# Fitting an antibody to a Haladaptatus output domain

This site on the halobacterial output domain-containing protein from Haladaptatus poses a problem of mixed chemistry. Its strands and loops expose hydrophobic side chains among acids, arginines and backbone amides, so a binder must cover nonpolar surface without stranding the polar groups beside it.

Target sequence: MEERVPIADWGEIETNLRRFAPDVDDHGPKLVARMGVARFTVARDGHVTAGMPLHEFDGRADSVVFDHDAGVIRIERAGLTYVFRRP

Starting antibody Fv: VH: QVQLVQSGAEVKKPGASVKVSCKASGYTGFLNVINWVRQATGQGLEWMGWMSLDEHAAGYAQKFQGRVTMTRNTSISTAYMELSSLRSEDTAVYYCARRGESKGNVPFFGLAVWGQGTTVTVSS VL: QSVLTQPPSVSAAPGQKVTISCSGSSSNIGDYGVYWYQQLPGTAPKLLIYSNNFRPSGIPDRFSGSKSGTSATLGITGLQTGDEADYYCGTIDSSGNEYVVFGGGTKLTVL

Modelled complex:
Amino acid sequence: MEERVPIADWGEIETNLRRFAPDVDDHGPKLVARMGVARFTVARDGHVTAGMPLHEFDGRADSVVFDHDAGVIRIERAGLTYVFRRP
Amino acid sequence: QVQLVQSGAEVKKPGASVKVSCKASGYTGFLNVINWVRQATGQGLEWMGWMSLDEHAAGYAQKFQGRVTMTRNTSISTAYMELSSLRSEDTAVYYCARRGESKGNVPFFGLAVWGQGTTVTVSS
Amino acid sequence: QSVLTQPPSVSAAPGQKVTISCSGSSSNIGDYGVYWYQQLPGTAPKLLIYSNNFRPSGIPDRFSGSKSGTSATLGITGLQTGDEADYYCGTIDSSGNEYVVFGGGTKLTVL
């Protein structure tokens, strides 16, 4: 089902992101995933930037939720949710 | 500041094609994507598709598949929308538009900046 | 018909309040929220409210927005004759591939 991964569990963030996306670059403090035009970036301090053809997000996360079967990443913080869909 | 400036009005005959340009300036967001939206006289807004100015990629609304082609010239930051096999019901104002930037954990899914519009008239 | 449903028209006198509804589904307003556009006669649409209830710089606070489940409301208080325009709700729909959807528009008459 869904895998909720805290930012502090960085090894699991990387494992799950590489499972989710075919092209992940490790830039030390952050990981950058590319999926065609779509981009998803997550940093060790919880900073997230994401862009899809029709929408974008720039904010912070305490945890990242991966749903590999649905092809969805959700970013949750303070009652707000952003949904990033694999194109 | 972000601006979208479109080409001038066009008059076409049925069966012809039209190519509308949209010059974008000042965009600093994550992905530089231009949307195209049209509006027939007295009618609502109809989304046609998107074109990335950064990547060679476009997506088209199902209604326009096969008739629309969106292209770009990155050296002059310009997106193009070409509509072929024109009919009288294609008479409309054609807008380009760009989404806004996310900040403060608030995602952005809407169209924040609009071009001035390009009137295309299709008549015999 | 439109994926997002709006009343075709609303009217009220100057100084009064109106609301404009927008009804959608879980795959659009539910997941992505709502955006409101004002289109003054003969002009391009202009973003009025984003992400349900936020105002862009320069939009007065007499314009407000709210969302409840799959429905949204634009509120306008202290109506002025310059508010006479067409109002559209819009968002993204993901029932299939993501695409932009608009409501059919609501014509506001102030008199």

All structures and binding effects here were computed and would need confirming by experiment. Residues are numbered sequentially along each chain. Each variant was made from the working design, the best so far, and its mutations were carried forward only where stated.

## 1. Heavy-chain S102D

The modelled interface after heavy-chain S102D was plausibly more stable. In CDR-H3, serine had lain against target E56, F57 and D58, hydrogen bonding to E56 and D58, whereas aspartate only grazed D58. The benefit may have arisen elsewhere, as light-chain D31, F54 and S94 gained contacts with target R74, L80 and R85, respectively. S102D was carried forward.

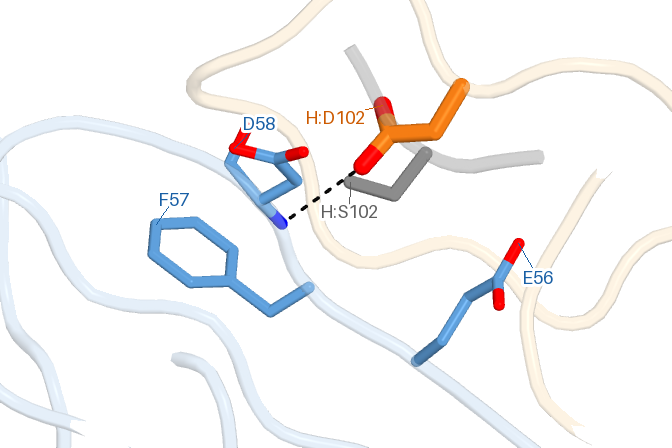
Heavy-chain S102D is shown with the old side chain gray, the new one orange, and target E56, F57 and D58 blue. Dashes in these pictures mark polar contacts in a single prediction; the description keeps to bonds found in a majority of the models.

## 2. Heavy-chain G104K

Consider heavy-chain G104K. Relative to the working design, predicted affinity was sharply lowered. This CDR-H3 glycine had only brushed target D58, and the variant could not be placed reliably, so the contacts left the loss unexplained.

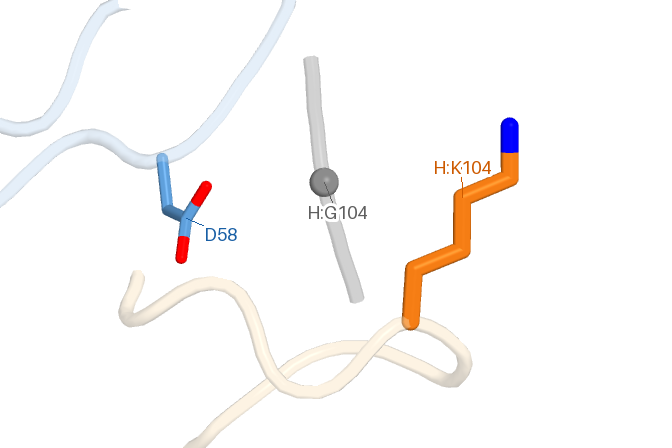
Heavy-chain G104K is overlaid on the earlier pose beside target D58.

## 3. Heavy-chain G29E

Heavy-chain G29E seemed to diminish predicted affinity. Neither residue at this CDR-H1 position held a steady target contact, but light-chain D31 lost its salt bridge to target R74. The effect was presumably indirect.

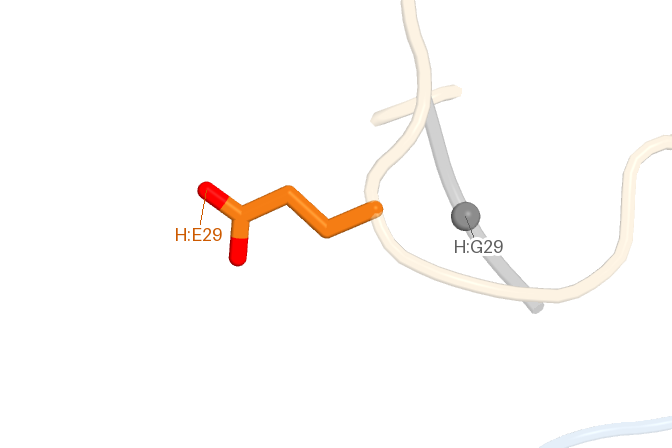
Heavy-chain G29E is shown in the new pose, with no target residue close enough to draw.

## 4. Heavy-chain D102H and light-chain D31Y

Introducing heavy-chain D102H and light-chain D31Y kept predicted affinity about level. Histidine rested against target E56. In CDR-L1, tyrosine traded salt bridges with target R74 and R85 for contact with V83 and a hydrogen bond to R85. Other heavy-chain contacts formed as light-chain contacts disappeared, perhaps balancing out.

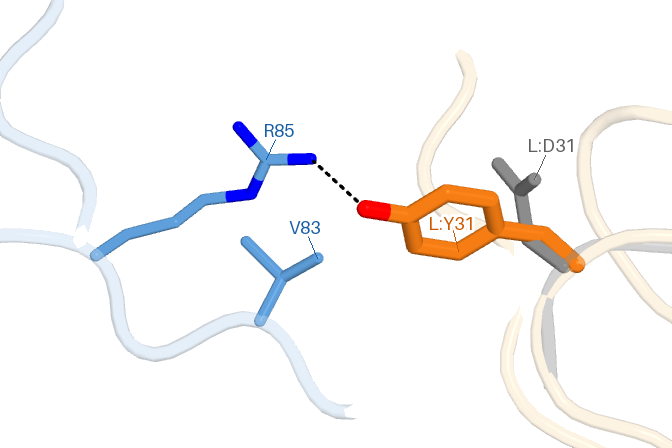
Light-chain D31Y is shown in the new pose with target V83 and R85.

## 5. Heavy-chain R99G/F109L

The interface after heavy-chain R99G/F109L was predicted to be far less stable. In CDR-H3, R99 had formed a salt bridge with target E56 and hydrogen bonds to the backbone of target P53 and L54, while F109 had leaned on target H55. No dependable pose emerged. Glycine cannot replace arginine's polar network, a likely cause, although the mutations were not separated.

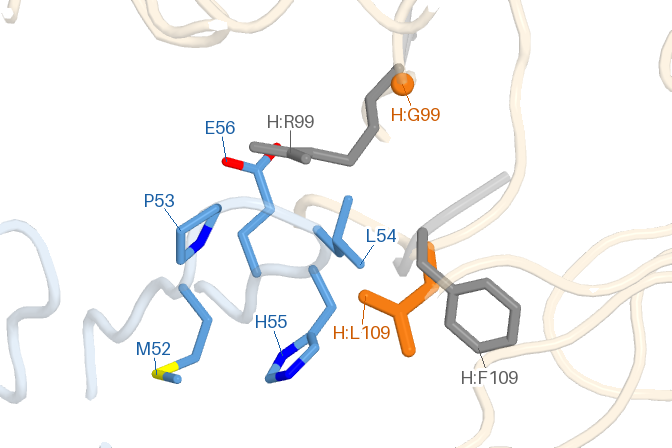
Heavy-chain R99G/F109L is overlaid on the earlier pose along target M52 through E56.

## 6. Heavy-chain W50I/A57L and light-chain I92W/Y99W

With heavy-chain W50I/A57L and light-chain I92W/Y99W, computed affinity fell far below that of the working design. Heavy-chain W50 and light-chain I92 had flanked target L54, while heavy-chain A57 and light-chain Y99 had made only glancing contacts. Redistributing so much bulk may have spoiled the fit around target L54, but the new geometry was uncertain.

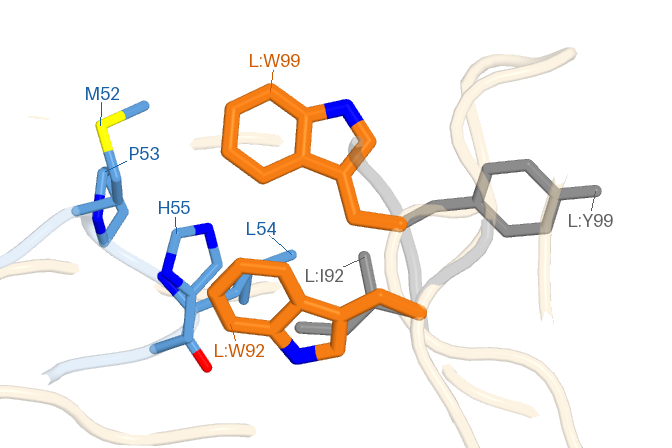
Light-chain I92W/Y99W is overlaid on the earlier pose near target M52 through H55.

## 7. Heavy-chain F30I/F108N

Heavy-chain F30I/F108N seemed to enhance predicted affinity. In CDR-H1, isoleucine gave up target R39, kept G51, reached T49 and A50, and made a backbone hydrogen bond to E56. In CDR-H3, asparagine preserved the backbone pairing with target E56 and added a side-chain hydrogen bond that phenylalanine cannot make. Either change could have helped, and both were carried forward.

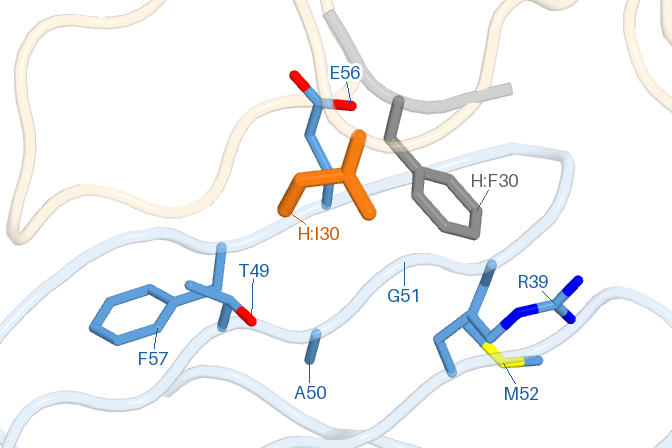
Heavy-chain F30I is shown with nearby target residues including R39, T49, A50, G51 and E56.

## 8. Heavy-chain V33L/E55Q

Introducing heavy-chain V33L/E55Q greatly lowered predicted affinity. In CDR-H1, leucine still met target P53. In CDR-H2, glutamine lost glutamate's salt bridges to target R34 and R39 and its contact with V37. Removing negative charge near these arginines may have hurt, though the bulkier leucine could also have contributed.

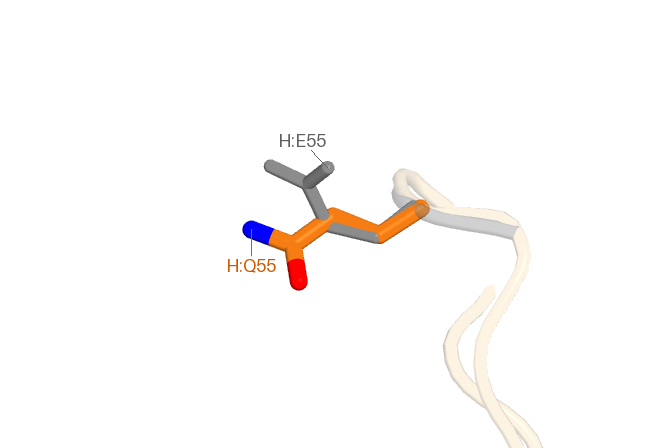
Heavy-chain E55Q is shown in the new pose, with no target residue near enough to draw.

## 9. Heavy-chain P107E and light-chain I92N

The modelled interface after heavy-chain P107E and light-chain I92N was plausibly much less stable. The CDR-H3 proline had sat against target F57 and Y82, and the CDR-L3 isoleucine against target L54 and H55. The variant had no trustworthy pose, but polar replacements probably suited these largely nonpolar patches poorly.

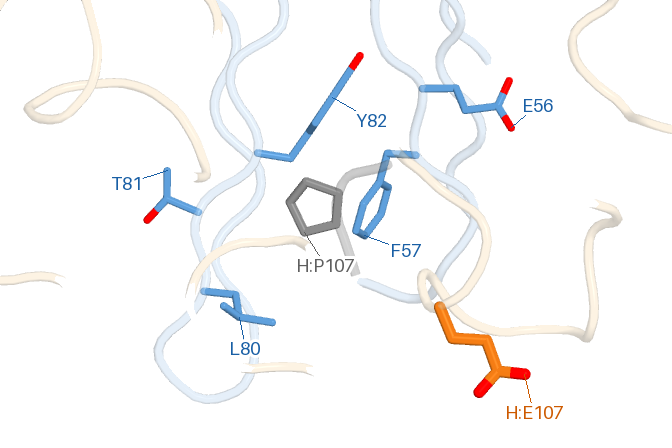
Heavy-chain P107E is overlaid on the earlier pose near target F57, L80 and Y82.

## 10. Heavy-chain V33N/G104N

Consider heavy-chain V33N/G104N. Expected affinity was greatly lowered, and the binder's placement became unclear. Valine had covered target P53, whereas glycine had hardly reached target D58. Setting a polar amide against the proline ring was one plausible cost.

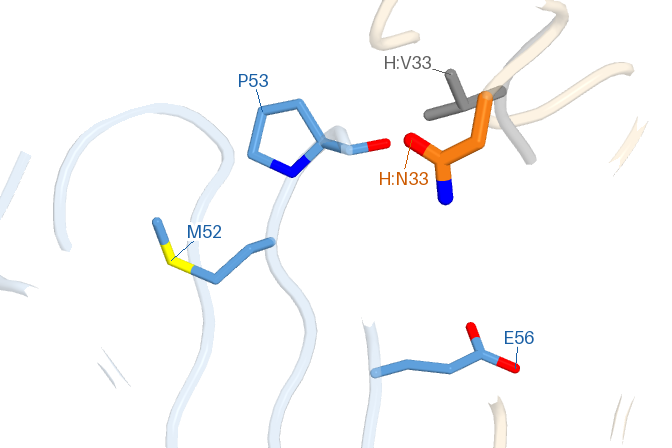
Heavy-chain V33N is overlaid on the earlier pose with target M52, P53 and E56.

## 11. Heavy-chain N105D/P107I/F109S and light-chain Y99H

Heavy-chain N105D/P107I/F109S with light-chain Y99H seemed to diminish predicted affinity severely. Aspartate gained a salt bridge to target R77 but lost the hydrogen bonds to the backbone of target D58 and R60. Isoleucine kept target Y82 and lost F57, serine still met target H55, and histidine only skimmed target L54. Light-chain contacts with target L80 and R85 also disappeared. The new charge pair apparently could not offset these losses.

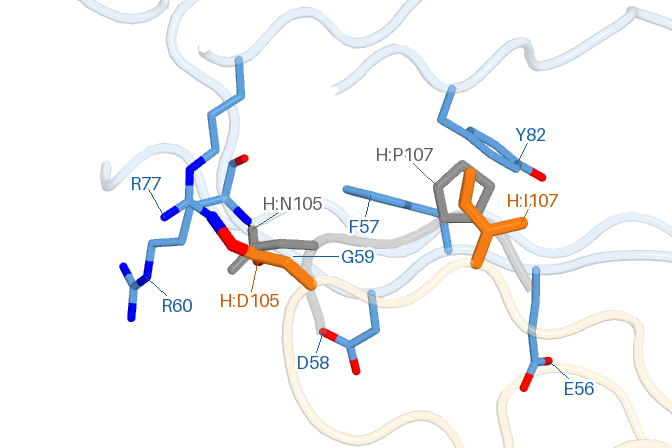
Heavy-chain N105D/P107I is shown with target E56 through R60, R77 and Y82.

## 12. Heavy-chain N108H

Introducing heavy-chain N108H lowered computed affinity. Histidine retained the backbone pairing with target E56 but lost asparagine's additional hydrogen bond and close packing there. The compact amide seemed to fit better than a ring.

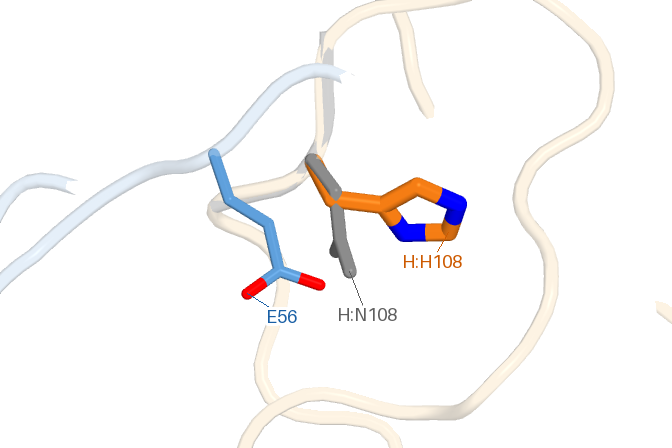
Heavy-chain N108H is shown beside target E56.

## 13. Heavy-chain E55D/G104N/N105Q and light-chain N52I

The modelled interface after heavy-chain E55D/G104N/N105Q and light-chain N52I was plausibly as stable as before. The shorter aspartate kept its charge but lost the salt bridges to target R34 and R39. Glutamine lost the backbone pairing with target D58, kept the bond to R60 and gained hydrogen bonds to R77, possibly compensating. Heavy-chain N104 and light-chain I52 made no lasting contact.

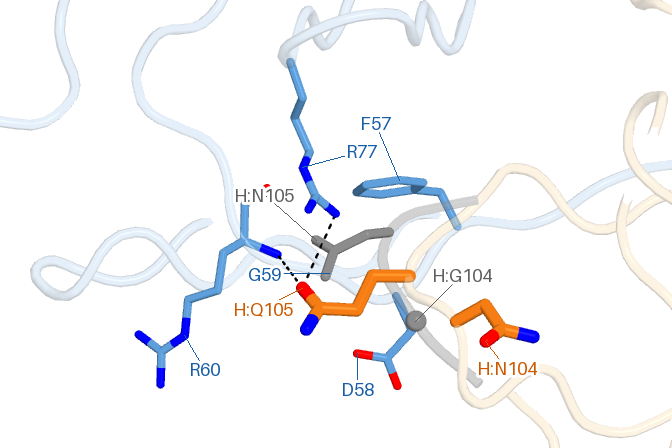
Heavy-chain G104N/N105Q is shown with target F57 through R60 and R77.

## 14. Heavy-chain D102R

With heavy-chain D102R, predicted affinity was neither clearly raised nor lowered. Aspartate had no steady contact in the working design, while arginine reached target E56 and formed a salt bridge with D58. The cost of desolvating and ordering a flexible side chain may have cancelled that attraction.

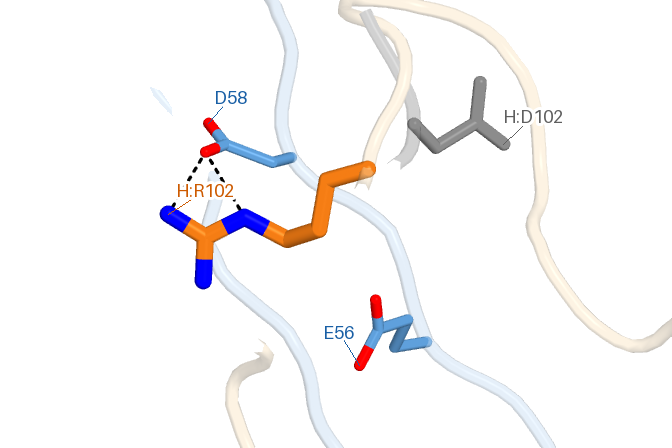
Heavy-chain D102R is shown with target E56 and D58.

## 15. Heavy-chain N108G/F109S

Heavy-chain N108G/F109S seemed to diminish computed affinity. Glycine lost the hydrogen bonds to target E56, including the backbone pairing, while serine stayed against target H55. A more flexible loop or thinner coverage of that histidine could have been responsible.

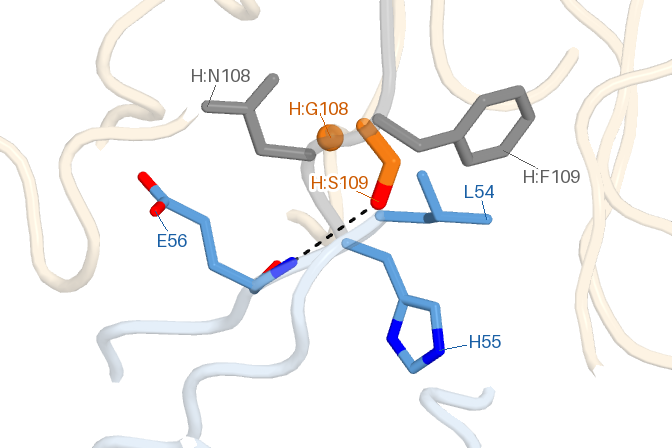
Heavy-chain N108G/F109S is shown with target L54, H55 and E56.

## 16. Heavy-chain H56D/G104K/F109M and light-chain D31L

Introducing heavy-chain H56D/G104K/F109M and light-chain D31L raised predicted affinity. Methionine kept the contact with target H55, lysine grazed target D58 and G59, and the CDR-H2 aspartate made no steady contact. Leucine gave up the salt bridge to target R85. Heavy-chain L31 and R99 gained hydrogen bonds to target E56 and L54, respectively, while heavy-chain N108 lost its side-chain bond.

The interface may have settled differently, but no single mutation could be credited. G104K had been very costly alone, so its effect apparently depended on context. All four mutations were carried forward.

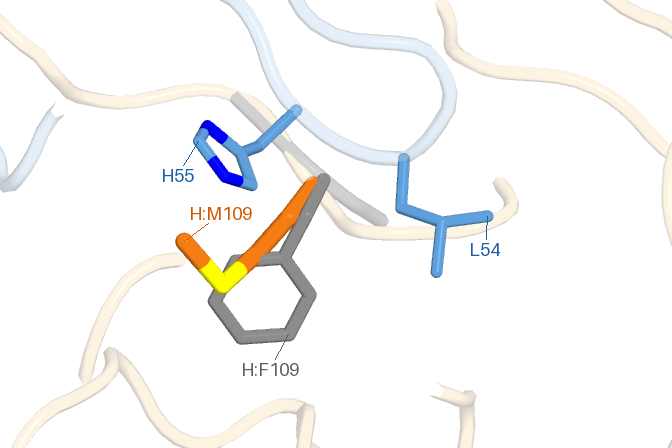
Heavy-chain F109M is shown with target L54 and H55.

## 17. Heavy-chain N108G/M109S and light-chain L31R/F54K

The interface after heavy-chain N108G/M109S and light-chain L31R/F54K was predicted to be far less stable. The heavy-chain pair had held target E56 and H55, and light-chain F54 had covered target L80. No reliable pose was found. Lost packing, and an arginine introduced near target R85, were possible causes.

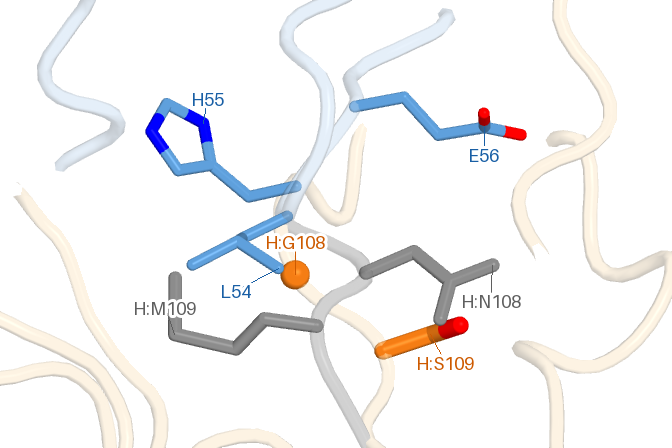
Heavy-chain N108G/M109S is overlaid on the earlier pose with target L54, H55 and E56.

## 18. Heavy-chain W50V/E55L/P107V/N108S

Consider heavy-chain W50V/E55L/P107V/N108S. Predicted affinity was steeply lowered. Tryptophan had covered target P53 and L54, glutamate had paired with target R34, proline had met target F57, L80 and Y82, and asparagine had held target E56. Disturbing them together probably removed too much support, although the pose was too uncertain to assign blame.

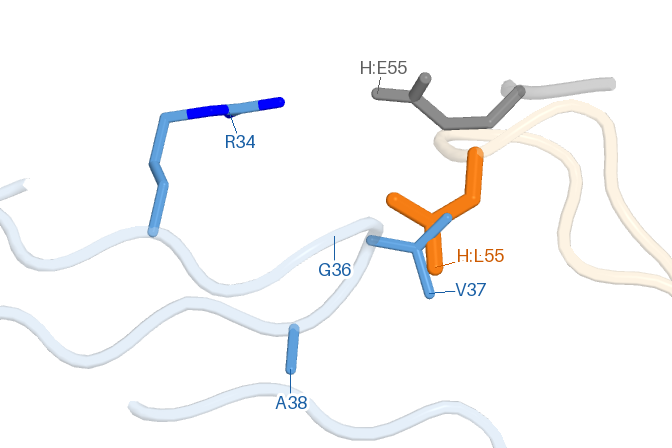
Heavy-chain E55L is overlaid on the earlier pose near target R34, G36, V37 and A38.

## The resulting design and what the target favored

Variant 16 was the best overall and was predicted to bind far better than the start. It carried heavy-chain F30I/H56D/S102D/G104K/F108N/F109M and light-chain D31L.

Final sequence: VH: QVQLVQSGAEVKKPGASVKVSCKASGYTGILNVINWVRQATGQGLEWMGWMSLDEDAAGYAQKFQGRVTMTRNTSISTAYMELSSLRSEDTAVYYCARRGEDKKNVPNMGLAVWGQGTTVTVSS VL: QSVLTQPPSVSAAPGQKVTISCSGSSSNIGLYGVYWYQQLPGTAPKLLIYSNNFRPSGIPDRFSGSKSGTSATLGITGLQTGDEADYYCGTIDSSGNEYVVFGGGTKLTVL

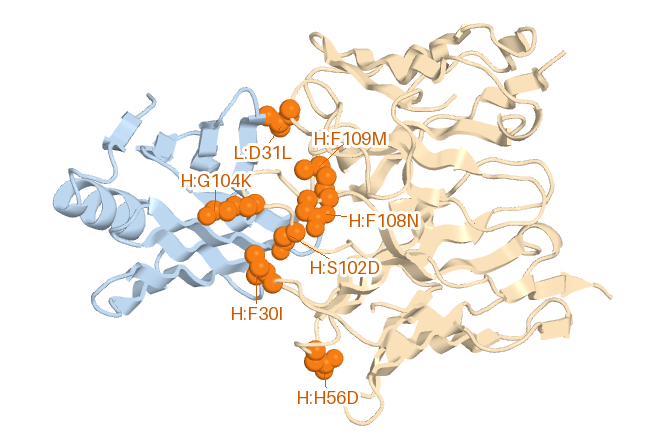
The final complex is shown with the target pale blue, the binder pale orange and side chains that differ from the start as orange spheres.

The predictions favored nonpolar cover for target P53 and L54, supplied by heavy-chain V33, W47 and W50 and light-chain I92 and V100. Beside this patch, target E56 was met by the positive charge of heavy-chain R99 and by backbone hydrogen bonds from heavy-chain I30, L31 and N108. Asparagine did better than histidine at heavy-chain 108. The best design also kept heavy-chain P107 against target F57, L80 and Y82, an amide at heavy-chain 105 near the target backbone, a sizeable hydrophobic residue at heavy-chain 109 against target H55, and an acid at heavy-chain 55 facing target R34.

The predictions disfavored variants that made the nonpolar contacts polar, reshaped the cover over target L54, neutralized heavy-chain 55, or put glycine at heavy-chain 99 or 108, though these lessons came from combined mutations. Heavy-chain 102 tolerated either charge, and an added salt bridge did not by itself ensure better predicted binding.